Student: The target is the DUF3783 domain-containing protein from Neglectibacter timonensis.

Target sequence: MSVPTILLYEIDPQKESRLKLLCLALKIKVRQVKKEEYQETLAALCGMEPLLGGLYSGSELGEEMLVMANFPTRLLEAFLQKYRRKKLAPIALKAVLTETNLRWDSLQLHEELKREHEEMHGVEKG

Starting binder: KKKLKKKLEKLKKKIEKFGKKAEKKGRIHSFSPYLYVLDEFDDDDDDDDEESDKLYKELIKYALKIFKKIKKKKKQ

This is the structural model for those sequences.
Amino acid sequence: MSVPTILLYEIDPQKESRLKLLCLALKIKVRQVKKEEYQETLAALCGMEPLLGGLYSGSELGEEMLVMANFPTRLLEAFLQKYRRKKLAPIALKAVLTETNLRWDSLQLHEELKREHEEMHGVEKG
Amino acid sequence: KKKLKKKLEKLKKKIEKFGKKAEKKGRIHSFSPYLYVLDEFDDDDDDDDEESDKLYKELIKYALKIFKKIKKKKKQ
């Protein structure tokens, strides 16, 4: 069925190495998303659909992003606890794969996460 | 320690606000706003303090509880 998967975007190499070890211990599949794949759907990147074979040549996101897919509740708790215990600097843009966003690509998700971040600062644009 | 508990209560209220907003709109926001709230808990001076670890876990459970309630209502 569905394997717990984490998509990593433009993560600092040292943090990424520690994240890989953390994910290995928790049996989370790690997928390092390359810029050329940013126009693939999130579902495809998580292995739920075939990749389109996209060749995106535009700009990088410019910041770290992380997507958690198919995490049971207990796994999500464990991941967050362990991440904090390892004293890793937070990744500001984090999301969970949902039925709403699974057909989005990474560029669309990035824009939405930026919008949500602005809402948390008390400004909603609508 | 007292500051952490006060911060915990503040962050729980933020989670409630996002949950109520999601419920009113009938759409689930991504879990991202709750994840951002969880990141606000993490102080630079967190030692391997058992109490802060316990409070962080409490915040995680609270965020998941709210998120799960909204998903359940949406499926009804």

Tutor: Every structure and effect we discuss is computed rather than measured.

Student: What happens in the first round, with binder swaps K21Y and K57L?

Tutor: The modelled interface improves, and both enter the working design. Binder position 21, in helix 1, trades a salt bridge to target E119 for ring packing against E119 and V123. In helix 3, L57 keeps target Q81 and adds E77. Broader packing may be the reason, through either swap.

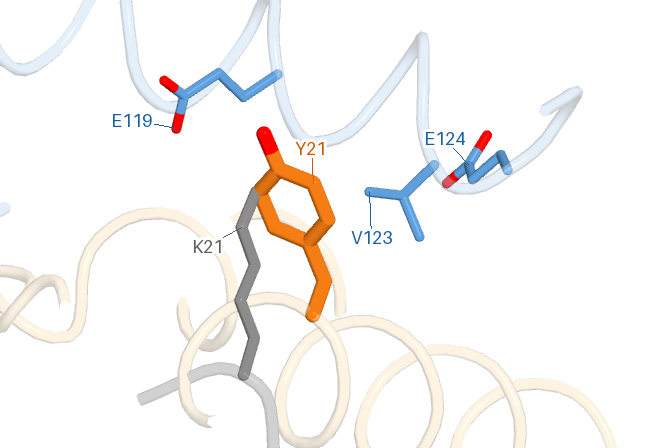
K21Y beside target E119, V123 and E124, with the old side chain gray, the new one orange and target residues blue. Dashes in these pictures mark polar contacts in a single prediction; the text goes by what most predictions agree on, which may be fewer bonds.

Student: And Y56A with L64Y, both in helix 3?

Tutor: A large predicted loss, so neither stays. Binder Y56 lies across target L80, Q81 and R84, whereas alanine reaches only R84. Y64 adds target T73 to its L76 contact, which may not make up for the missing ring.

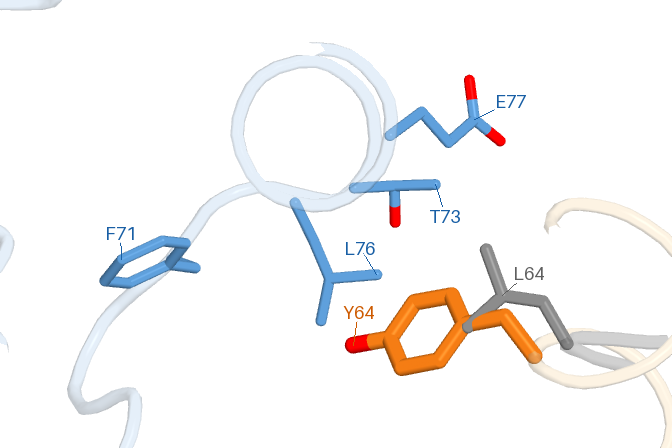
L64Y with target F71, T73, L76 and E77.

Student: What about F31M, Y36M and K61R?

Tutor: Together they are predicted to stabilize the complex, and all carry forward. In helix 2, M31 touches target L76 as well as V96, while M36 keeps target H117 but loses M120 here. R61 preserves helix 3's salt bridge to target E77. Flexible methionines may fit more easily than rings, but no swap is isolated.

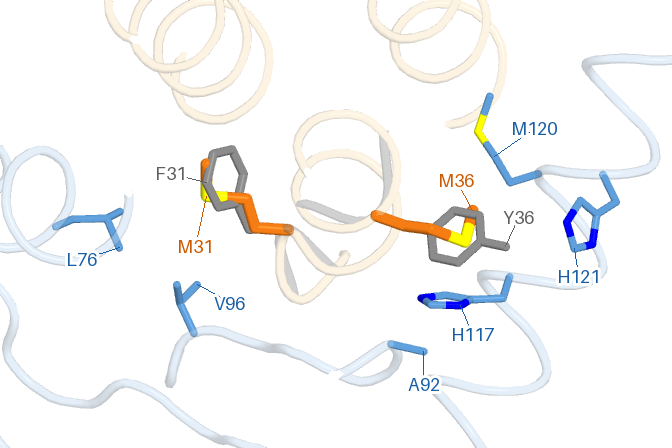
Y36M and F31M among target L76, V96, H117 and M120.

Student: How do S30A and I60K fare?

Tutor: The design is far less likely to bind, by the model, and is dropped. It cannot be placed reliably, so only the old contacts offer clues. Alanine removes the loop hydroxyl that hydrogen-bonds to target E116, and lysine puts a charge where binder I60 rests against target E77 and L80.

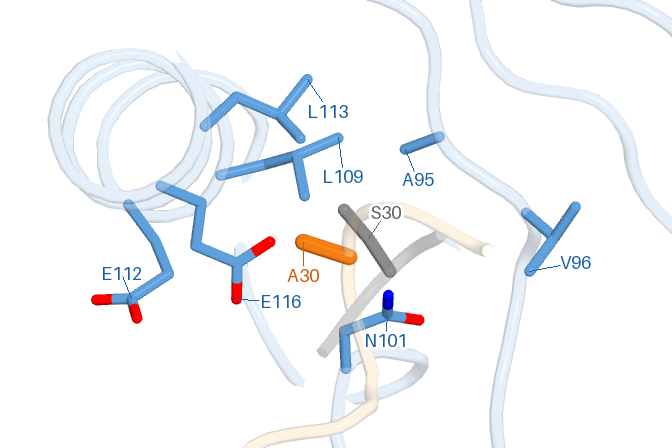
S30A near target A95, V96, L113 and E116.

Student: What comes of L35K and Y56Q?

Tutor: They are expected to hurt badly and are discarded, with the binder's placement again uncertain. Binder L35 sits against target L80 and K94, where lysine might be both buried and repelled. Glutamine also gives up the ring covering target L80, Q81 and R84.

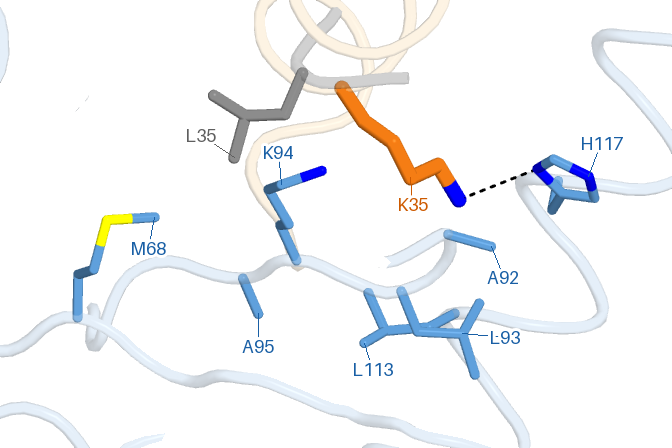
L35K with target M68, A92, K94 and H117.

Student: And F18L, H29Y and Y56R together?

Tutor: The modelled interface deteriorates, so the working design stands. L18 adds target V123 to M120, and loop residue Y29 engages target E116 and E119. R56 hydrogen-bonds to target Q81 and the L80 backbone, but brings positive charge beside R84, which loses contacts with binder F41, S52 and D53. That repulsion plausibly outweighs the additions.

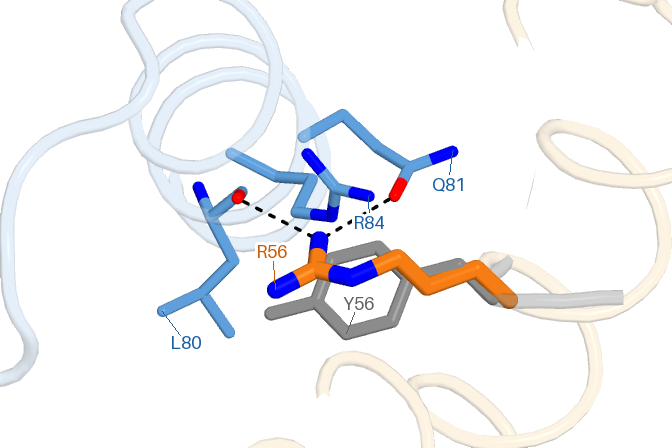
Y56R beside target L80, Q81 and R84.

Student: What do F18Y and D46E do?

Tutor: The prediction is about level, and neither is kept. Y18 retains target M120, adds V123 and hydrogen-bonds to E124, while loop position 46 loses a glancing contact with target K87. Extra contacts need not mean a better design.

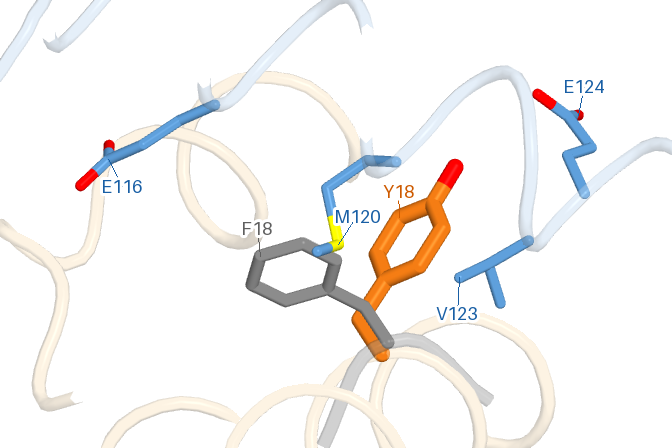
F18Y with target E116, M120, V123 and E124.

Student: How about M31L with D49E?

Tutor: A predicted gain, and both join the working design. L31 keeps target V96 but lets go of L76. In helix 3, D49 has no steady partner, whereas the longer glutamate forms a salt bridge with target K87. That reach may be the benefit, though leucine could contribute too.

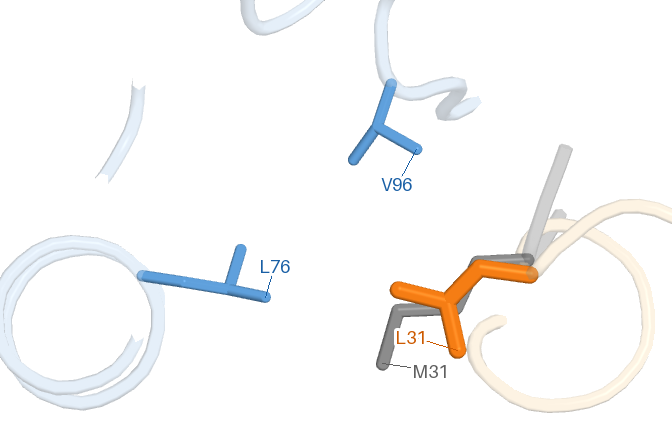
M31L beside target L76 and V96.

Student: What follows from I15A and K71R?

Tutor: They are predicted to destabilize the complex and are left out. Neither position, in helices 1 and 3, touches the target steadily before or after. Contacts shift around binder F18, Y21 and H29, but offer no clear explanation.

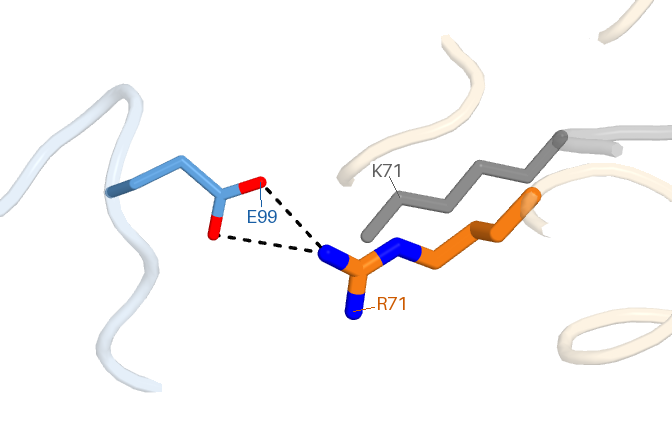
K71R with target E99.

Student: And the round with R27K and S52A?

Tutor: Little changes in the prediction, so the working design stays. Loop residue K27 keeps the salt bridge to target E119 but not E112, and A52 cannot hydrogen-bond to target R84 as serine does. New salt bridges from binder E49 and D53 to that arginine may compensate.

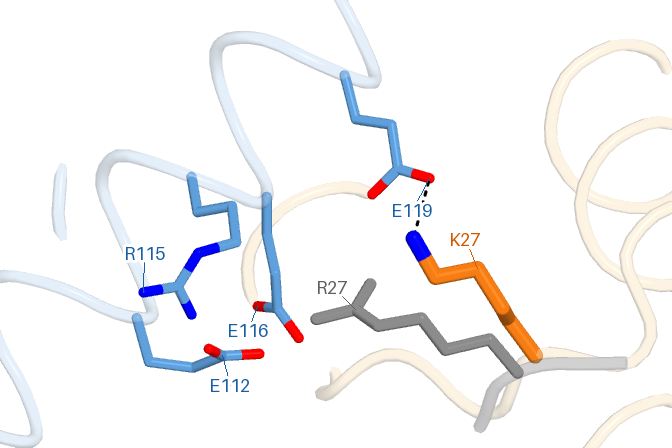
R27K among target E112, R115, E116 and E119.

Student: What if R27K comes with P33V?

Tutor: The modelled effect is roughly neutral, and neither is adopted. K27 again loses target E112, while V33, in helix 2, touches target M120 as well as E116. A small nonpolar replacement for proline seems tolerated.

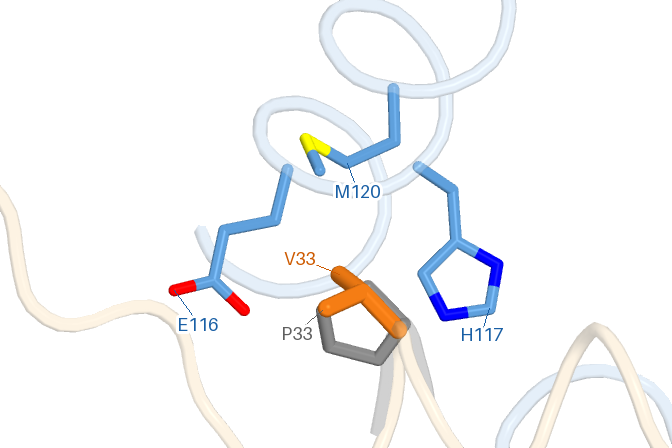
P33V near target E116, H117 and M120.

Student: What about D39M and E40K, in helix 2?

Tutor: The modelled interface deteriorates sharply, and both are dropped. K40 turns a repulsion with target E124 into a salt bridge. M39 lies against target P90 and A92, but forfeits aspartate's salt bridge to K94, which may matter much more.

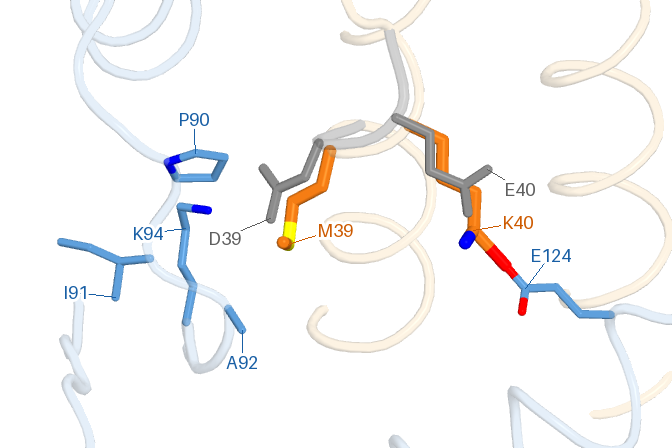
D39M and E40K with target P90, A92, K94 and E124.

Student: And P33H with D39Y?

Tutor: This pair is expected to hurt greatly and is set aside. H33 hydrogen-bonds to the target backbone at E116 and H117, while Y39 keeps target P90 without the K94 salt bridge. Both rounds removing that bridge fare badly, suggesting it matters, though each includes another swap.

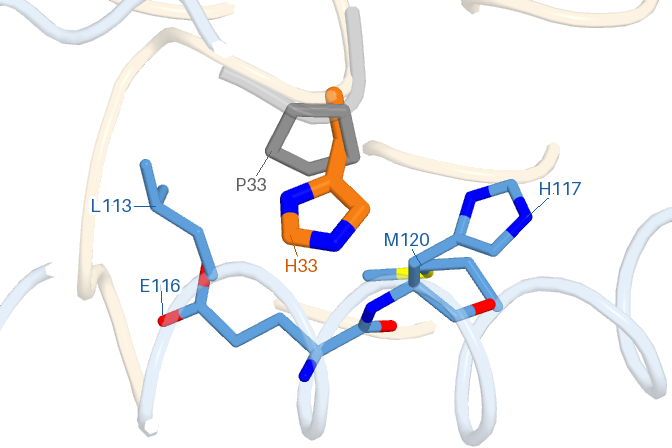
P33H among target L113, E116, H117 and M120.

Student: How do K14E and S32E turn out?

Tutor: As a heavy predicted loss, so neither carries forward. E14, in helix 1, faces target E124 with like charge in place of a salt bridge. E32 touches target L113 but loses serine's hydrogen bonds to H117 and the K94 backbone, where a small polar group probably fits better.

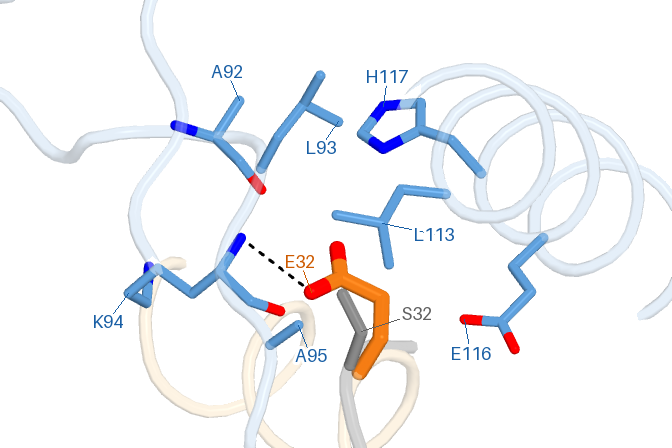
S32E near target K94, L113, E116 and H117.

Student: What about Y21W and D53N?

Tutor: By the model, binding becomes less likely, and the working design stands. W21 adds target M120 but loses the hydrogen bond that tyrosine now makes to E119. Neutral N53, in helix 3, gives up the salt bridge to target R85 and only grazes that area. Either loss could be responsible.

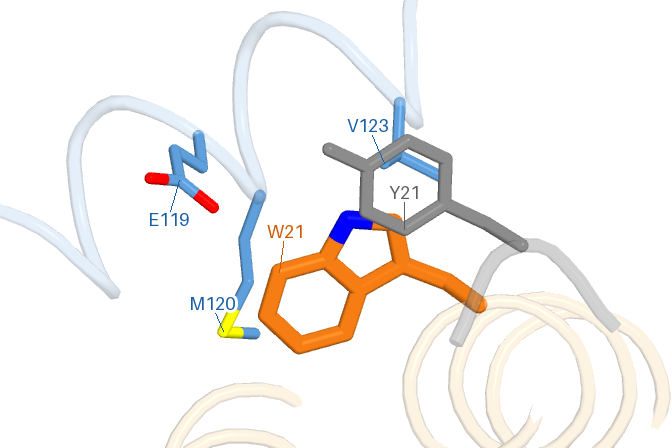
Y21W beside target E119, M120 and V123.

Student: And R27L, D43E and D53E?

Tutor: They are predicted to destabilize the complex, so none stays. L27 loses the salt bridges to target E112 and E119, and loop residue E43 loses those to target R84 and K87. E53 preserves aspartate's contacts, making the other swaps likelier causes.

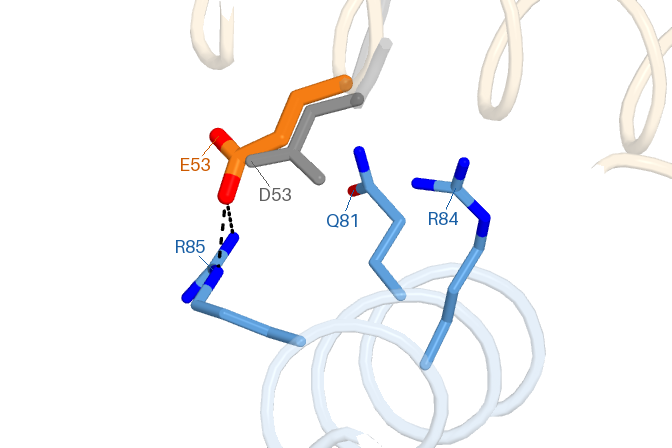
D53E with target Q81, R84 and R85.

Student: Which design is best overall?

Tutor: The one carrying K21Y, F31L, Y36M, D49E, K57L and K61R, a large predicted gain over the start, with a confidently modelled interface.

Final binder: KKKLKKKLEKLKKKIEKFGKYAEKKGRIHSLSPYLMVLDEFDDDDDDDEEESDKLYLELIRYALKIFKKIKKKKKQ

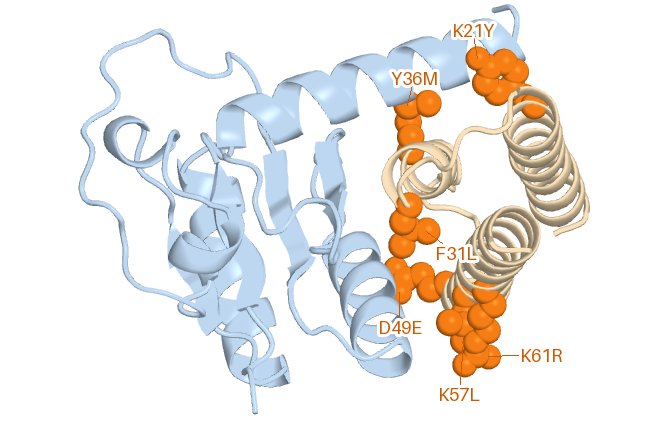
The final complex, with the target pale blue, the binder pale orange and side chains that differ from the start as orange spheres.

Student: So what does this target want from a binder?

Tutor: The predictions favor nonpolar packing edged with complementary charges, though grouped swaps leave each position's role an inference. For packing, binder F18 and Y21 cover target E119, M120 and V123, L31 meets target V96, and M36 meets target H117. Binder Y56, L57 and I60 lie along the target helix from E77 to R84.

Small hydrogen-bonding residues suit binder positions 30 and 32. Acids at binder 39, 43, 49 and 53 pair with target K94, R84, K87 and R85, while basic residues at binder 14, 27 and 61 meet target glutamates. The predictions argue against losing the ring at 56 or the acid at 39, putting charge at 32, 35 or 60, and trading salt bridges at 27 or 39 for nonpolar bulk.